The binder covers a mostly helical surface of a DUF2218 domain-containing protein from Actinomycetaceae, where arginines and a lysine lie alongside histidines and a phenylalanine.

Target sequence: MESVATVTTSRAARYGKQLAAHMGRRISASWDGESGSLEFSDSCAVGLHASDEALTMSLKCPSDEIGHFESVIGRHLARFGAREALTVCWIRDDGSEGTTQGPFTPESKPAG

Starting design, a 75-residue minibinder: SEMFARVDKAAKGLSKEELAFYNEHYDEIMYPLYNELTATMSDEEQDEFEASPEVQKLFLKEFRKYKKEYDKKHN

Predicted starting complex, target first:
């Protein structure tokens, strides 16, 4: 199953770099300044692409795990983007509603 | 970014127990520190801050504060 989040921001390349660097502590991650990937497992990975106006995140994952990884990725991005009050909304390839993460405030700890 | 690498390098000076806690709770510590310190910075100011060695000292201070509070609640 695939799921896509398109997050409107002028800071897309910064957030993509930050996600790859942060997640790369635990998993295989790459970033070339415009595009990258996070490899959670052999069957679950997210592709990242930054334009001047948006960060696009394309998650490919088994359907019984996709909600979990939408949440992992989306919470990390929304926390980095807290000063912009970013909200991450996922749309699955079957047209069904995905999950939503954020927004967070920069002066408070995220809800656990 | 160089900030995360420098923080991880500095964390190697922690005890085995502290390092395990750091790795488990990294996100809960790193995000509040990053967002609080950079909230009003331009992109150029953030690049300079993230390159500064002082960020690792601030992070380790916040980590130890968080761990003390966590241990009080769970001990």
């Amino acid at each position: 199953m695939e799921s896509v989040a398109t997050v409107t921001t002028s800071r897309a390349a910064r957030y993509g770099k930050q996600l790859a660097a942060h997640m790369g502590r635990r998993i295989s991650a790459s970033w070339d300044g415009e595009s990258g990937s996070l490899e959670f497992s052999d069957s679950c990975a997210v592709g990242l692409h930054a334009s001047d106006e948006a960060l696009t995140m394309s998650l490919k994952c088994p359907s019984d795990e996709i909600g979990h990884f939408e949440s992992v990725i989306g919470r990390h991005l929304a926390r980095f983007g807290a000063r912009e009050a970013l909200t991450v909304c996922w749309i699955r390839d079957d047209g069904s509603e995905g999950t939503t993460q954020g927004p967070f405030t920069p002066e408070s700890k995220p809800a656990g | 970014s160089e900030m995360f690498a420098r923080v991880d390098k500095a964390a190697k000076g922690l005890s085995k127990e502290e390092l395990a806690f750091y790795n488990e709770h990294y996100d809960e510590i790193m995000y509040p520190l990053y967002n609080e310190l950079t909230a009003t910075m331009s992109d150029e100011e953030q690049d300079e801050f993230e390159a500064s060695p002082e960020v690792q000292k601030l992070f380790l201070k916040e980590f130890r504060k968080y761990k003390k509070e966590y241990d009080k609640k769970h001990n």

All structures are predicted, and the effect of each mutation is inferred from computation rather than measured. Mutations always refer to the binder. Each mutant is built on and compared with the baseline, the best design so far. The first baseline is the starting design, which the prediction cannot place reliably on the target.

Y26->F/Y66->A ranks about the same as the starting design. These mutations remove a hydroxyl from helix 2 and an aromatic ring from helix 4, but neither design docks convincingly, so no contacts can be compared.

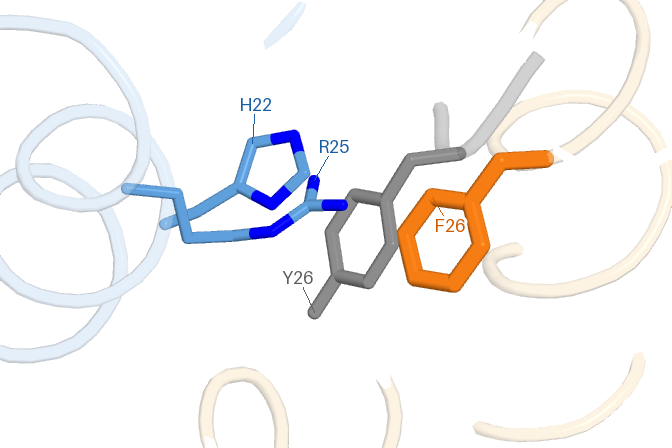
Y26->F near target H22 and R25, with the old side chain in gray, the new one in orange and target residues in blue. The close-ups each come from a single predicted structure, whose polar contacts are dashed; a bond that most other predictions lack is treated as absent in the text.

D71->F is predicted to be tolerated, with no gain. The phenylalanine that replaces this helix 4 acid finds no lasting partner on the target, and the baseline is unchanged.

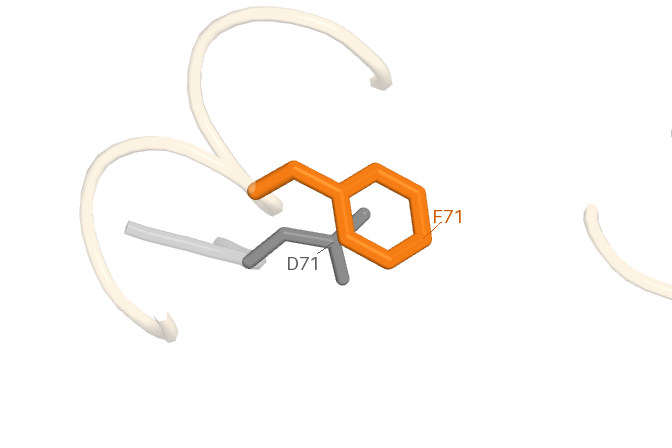
D71->F, with no target residue close enough to show.

N23->Q/D43->W ranks worse. It lengthens an amide in helix 2 and swaps a helix 3 acid for a bulky ring. Losing negative charge may be unhelpful against so basic a surface, but there is no reliable binding mode in which to check this.

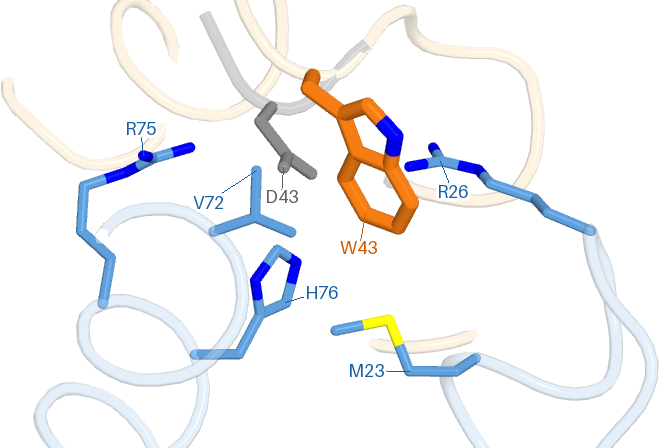
D43->W with target M23, R26, V72, R75 and H76, the old binder superimposed on the new pose.

With A11->L, computed binding goes up, and this mutant becomes the baseline. The binder now has a defined position on the target, although the new leucine in helix 1 makes no consistent contact there. The benefit may be indirect, perhaps through the binder's own packing.

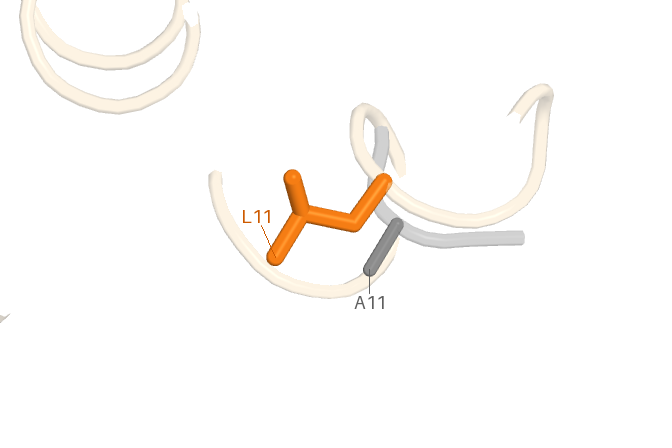
A11->L, with no target residue within drawing range.

D8->E/D43->L makes the modelled interaction much weaker. In the baseline, D8 in helix 1 lies against target R25 and forms a salt bridge with it, while D43 pairs with target R11 and makes a backbone hydrogen bond to target R14. The mutant has no dependable placement. Glutamate keeps the charge but changes its reach, and leucine removes it, so either could be responsible.

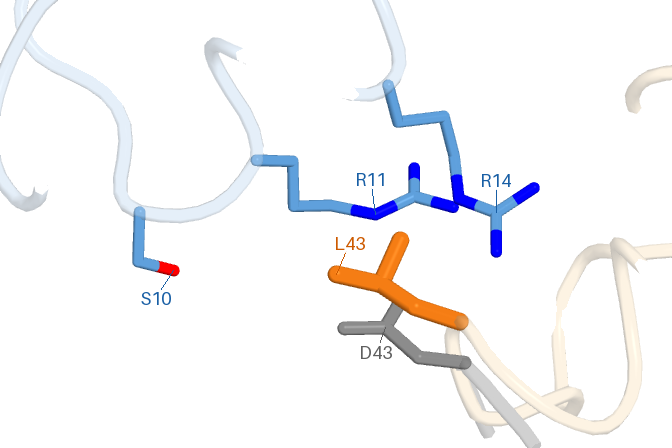
D43->L with target S10, R11 and R14, the mutant superimposed on the earlier design's pose.

Predicted affinity falls sharply for Y31->F/Q46->M, which no longer docks reliably. Y31 in helix 2 rests on target H76, R79 and F80 and hydrogen-bonds to that histidine. Q46 in helix 3 hydrogen-bonds to target R11 and leans on target R14. Both mutations remove a polar group, and this mutant alone cannot separate their effects.

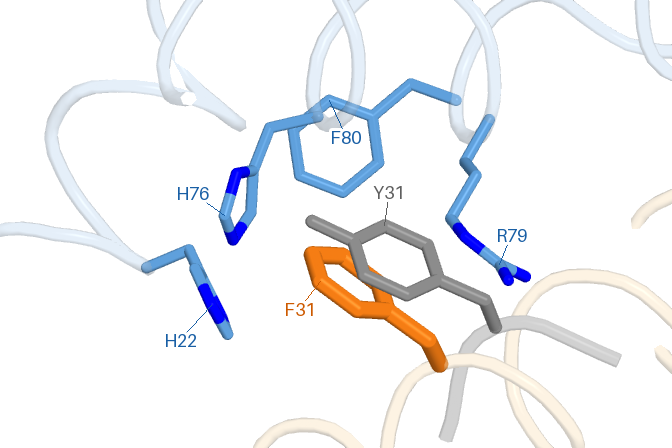
Y31->F beside target H22, H76, R79 and F80.

R6->Q/Y31->F ranks better, and both mutations are carried forward. F31 retains the packing on target H76, R79 and F80 without the hydrogen bond, and position 6 in helix 1 has no persistent contact before or after. Elsewhere, binder F4 moves from target F80 to R25, and binder Y26 gains hydrogen bonds to target H22. Neither mutation can be credited alone, but the hydroxyl at 31 appears dispensable, which makes Q46->M the likelier cause of the preceding loss.

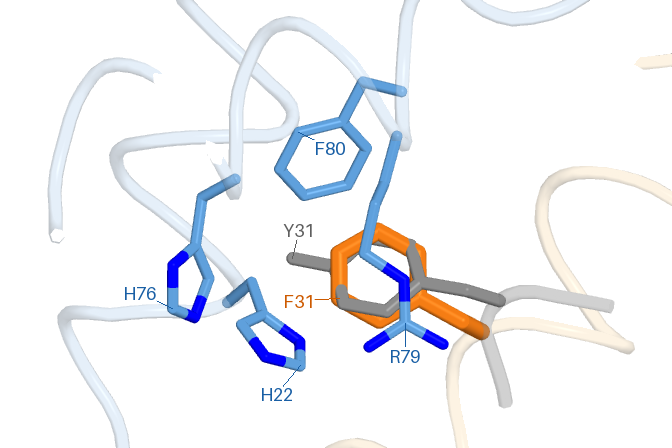
Y31->F and the surrounding target residues H22, H76, R79 and F80.

S1->G/D8->N is predicted to be strongly damaging, and the binding mode becomes uncertain. S1, in the N-terminal loop, only grazes target A21, whereas D8 forms the salt bridge with target R25. Asparagine has nearly the shape of aspartate but no charge, so the lost ion pair is the more plausible explanation.

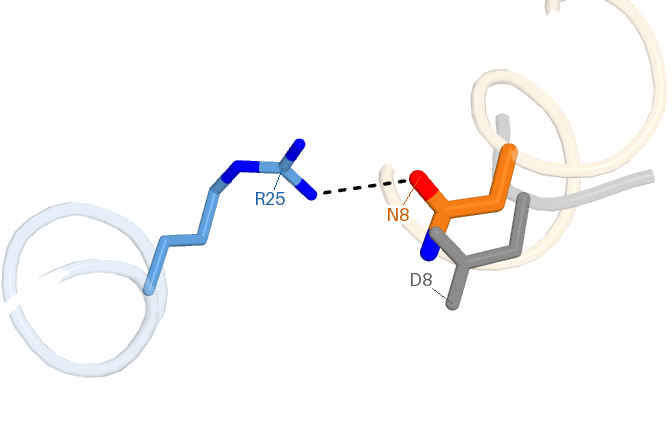
D8->N next to target R25.

F31->H leaves computed binding essentially level, and the baseline keeps F31. Histidine lies against the same target residues, H76, R79 and F80, suggesting that this site accepts a single flat ring even when it is polar.

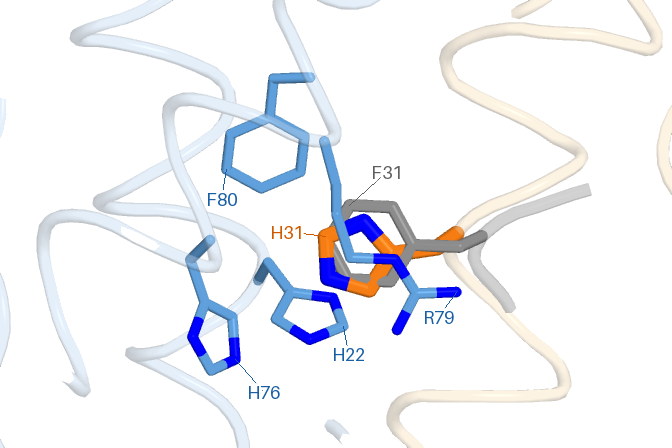
F31->H with target H22, H76, R79 and F80.

For D8->L/E28->S, the modelled interaction gets far weaker. Neither replacement can sustain the original salt bridge, from D8 to target R25 or from E28 in helix 2 to target R79. Removing both probably explains why the binder loses its defined position.

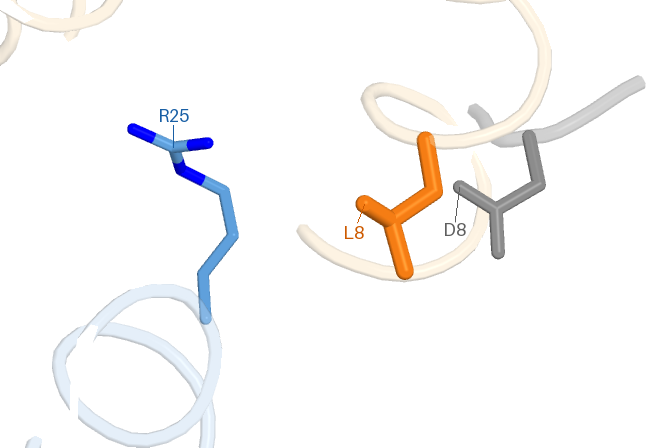
D8->L next to target R25.

Predicted affinity falls with E28->A/E50->T. Alanine only brushes target R79, and threonine in helix 3 gives up the salt bridge that E50 makes with target R14. The binder shifts: its D27 picks up salt bridges with target R75 and R79, while its Y26 leaves target R26 for H76. These new contacts apparently fail to make up for the old ones.

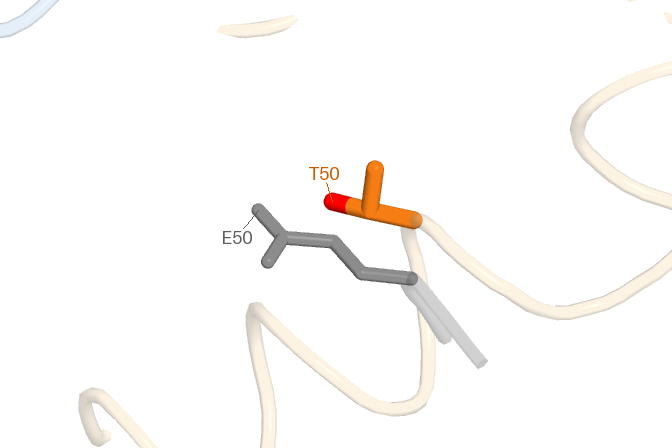
E50->T, with the old binder superimposed on the new pose and no target residue near enough to show.

D27->L/E28->F ranks far worse and yields no trustworthy complex. In the baseline, D27 hydrogen-bonds to target H22 and H76, and E28 pairs with target R79. Hydrophobic side chains can do neither, so this stretch of helix 2 probably needs polar groups.

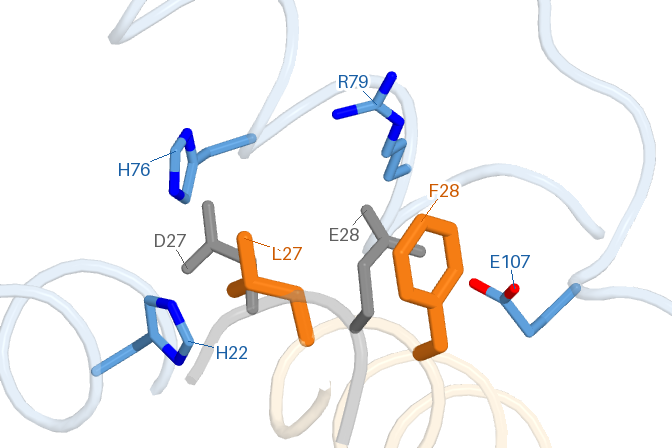
D27->L/E28->F with target H22, H76, R79 and E107.

Computed binding goes down steeply with D8->K/E36->D. Position 36 in helix 2 has no stable contact as either acid. Lysine at 8 loses the salt bridge with target R25 and would be expected to repel it, making this the likelier cause. Binder F4 and Y26 also lose contacts with target H22, while binder N23 and N35 gain contacts with target R25 and F80, respectively.

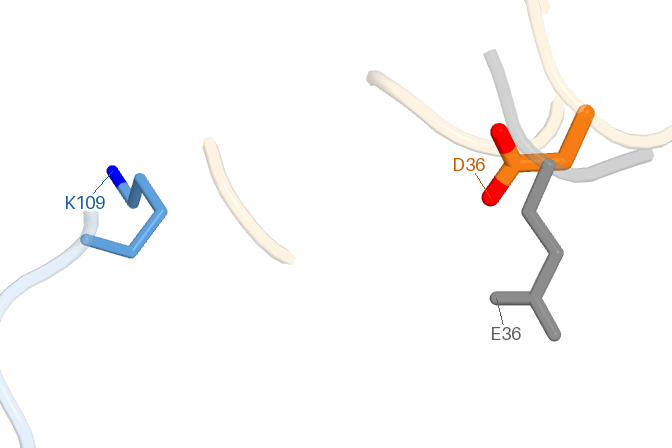
E36->D near target K109.

F31->W is predicted to be very damaging on its own, leaving the binder without a reliable placement. Tyrosine, phenylalanine and histidine can all sit against target H76, R79 and F80, so the fused rings of tryptophan are probably too large for the space.

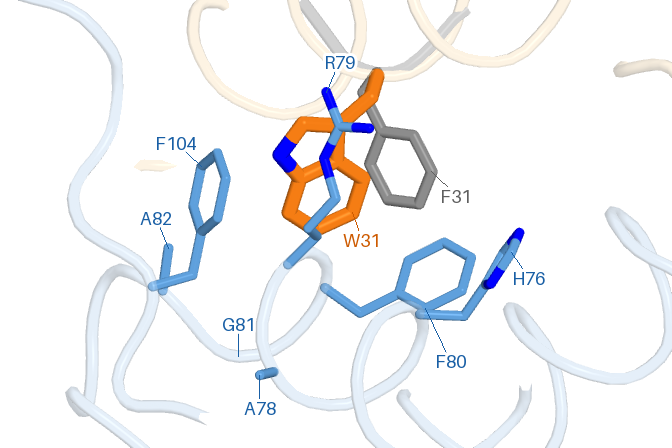
F31->W with target H76, A78, R79, F80, G81, A82 and F104, the mutant superimposed on the earlier design's pose.

The modelled interaction gets weaker with A39->M/D43->N. A39 in helix 2 lightly touches target R83, whereas methionine reaches target P106 and E107. N43 keeps the backbone hydrogen bond to target R14 but loses the salt bridges with target R11 and R14. The bonds from binder D27 to target H76 and from binder E28 to target R79 also disappear. The lost charge is a plausible cause, though the larger residue at 39 may contribute.

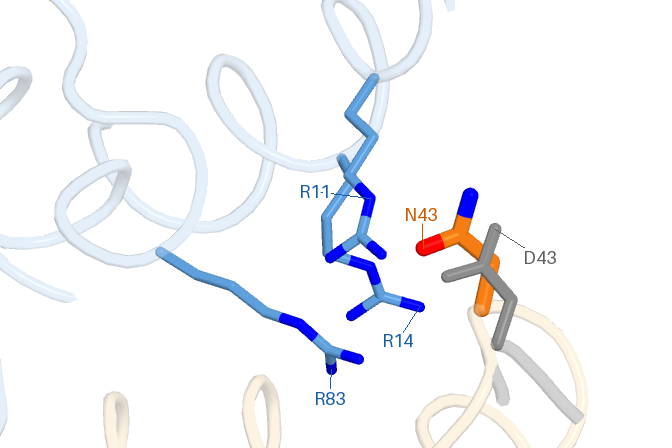
D43->N among target R11, R14 and R83.

F4->K causes a large fall in predicted affinity. The helix 1 phenylalanine packs against target A21, H22 and R25, while lysine makes no lasting contact and adds positive charge to a basic neighbourhood. The salt bridge from binder D8 to target R25 also breaks, and a new one from binder D47 to target K17 does not compensate. The ring seems to help seat helix 1.

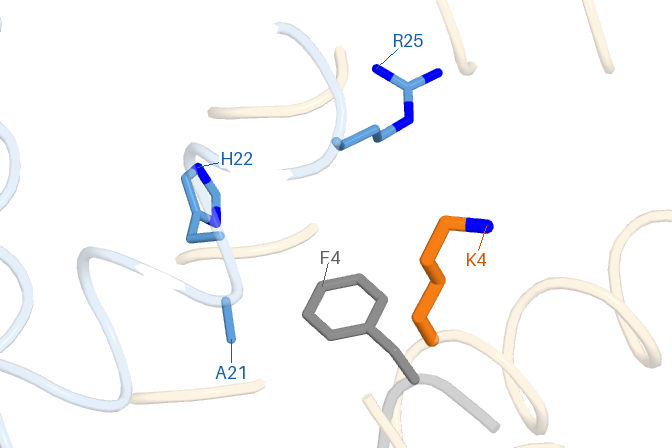
F4->K beside target A21, H22 and R25.

S52->N/D71->F ranks much worse, and its docking is uncertain. Neither S52, in a loop, nor D71 consistently touches the target, and D71->F was neutral in the starting design. The contacts do not explain this result.

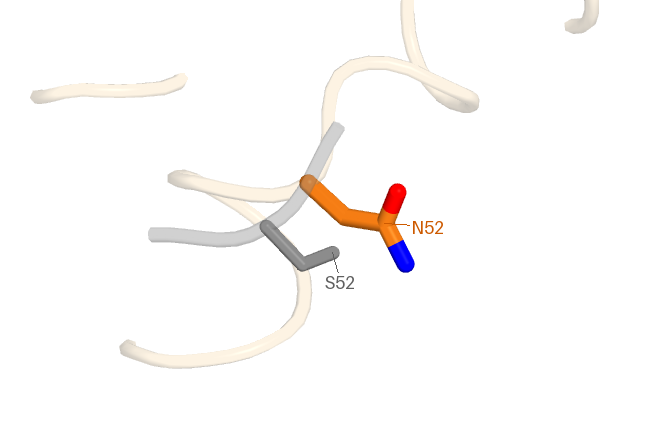
S52->N, with no target residue close enough to show.

With Y26->F/T38->D, computed binding goes up markedly, and the mutant becomes the baseline. F26 gives up the tyrosine's hydrogen bonds to target H22 but still packs on target H22, R25 and R26. Where T38 in helix 2 only skims target R83, aspartate packs against it and forms a salt bridge with target R11. Helix 3 adjusts too: binder Q46 hydrogen-bonds to target R14 and binder D47 pairs with target K17, while backbone hydrogen bonds to target R14, R79 and R83 are lost. The added acid suits this basic site, but neither mutation is tested alone.

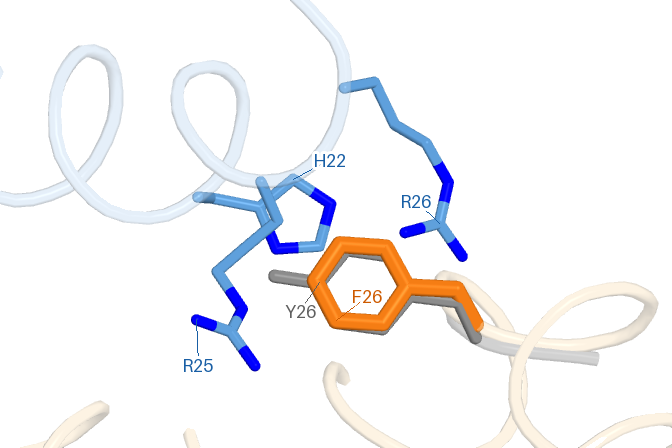
Y26->F with target H22, R25 and R26.

F4->D/Y34->H is predicted to be severely damaging. D4 forms a salt bridge with target R25 but loses the ring's packing on target A21 and H22. In helix 2, H34 stays against target F80 but lacks the tyrosine's hydrogen bond and packing with target H22. Both mutations thus withdraw contact from that histidine. Together with F4->K, this suggests that neither charge replaces the ring at 4, although Y34->H may share the blame.

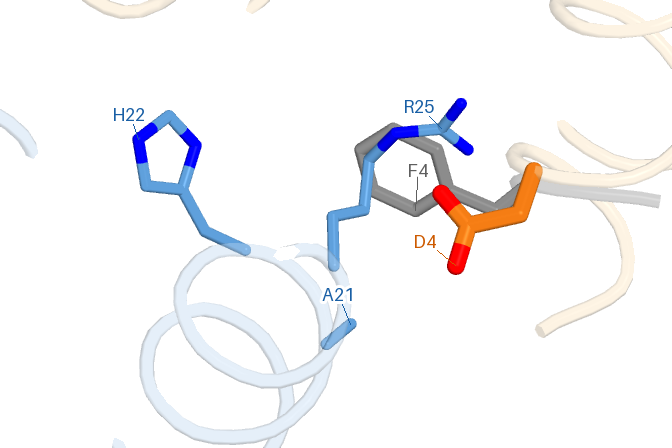
F4->D beside target A21, H22 and R25.

The best design overall carries R6->Q/A11->L/Y26->F/Y31->F/T38->D. It ranks far better than the starting design, and its interface is predicted with confidence.

Final sequence: SEMFAQVDKALKGLSKEELAFYNEHFDEIMFPLYNELDATMSDEEQDEFEASPEVQKLFLKEFRKYKKEYDKKHN

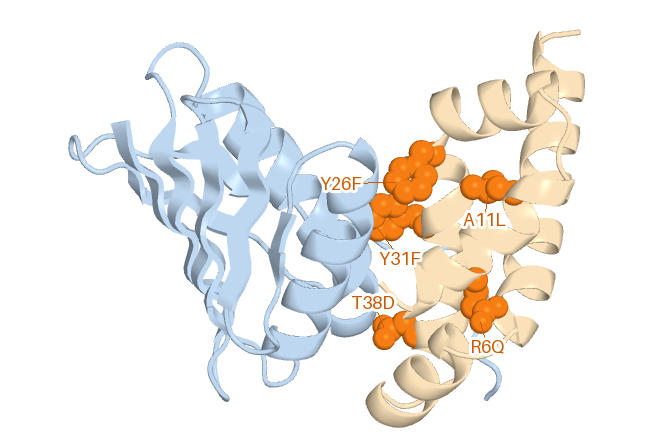
The final complex, with the target in pale blue, the binder in pale orange and the side chains that differ from the start as orange spheres.

Against this target, the predictions favor an aromatic centre bordered by acids. Binder F4, F26, M30 and Y34 gather around target H22, with F4 and F26 also covering target R25, and D27 hydrogen-bonds to target H22 and H76. Binder position 31 takes a single ring, with phenylalanine and histidine ranking alike, against target H76, R79 and F80. Around this centre, binder D8 pairs with target R25, E28 with target R79, D38 and D43 with target R11, D47 with target R14 and K17, and E50 with target R14. Binder Q46 adds a hydrogen bond to target R14, and leucine at binder position 11 is favored despite having no steady contact.

The predictions argue against a charged residue at binder position 4 and against tryptophan at 31. They also disfavor replacing the interface acids or Q46, with the caveat that these were always changed alongside another residue. Every mutant that alters D8 ranks far worse, even the one with glutamate, so both the charge and the short reach of aspartate may matter opposite target R25.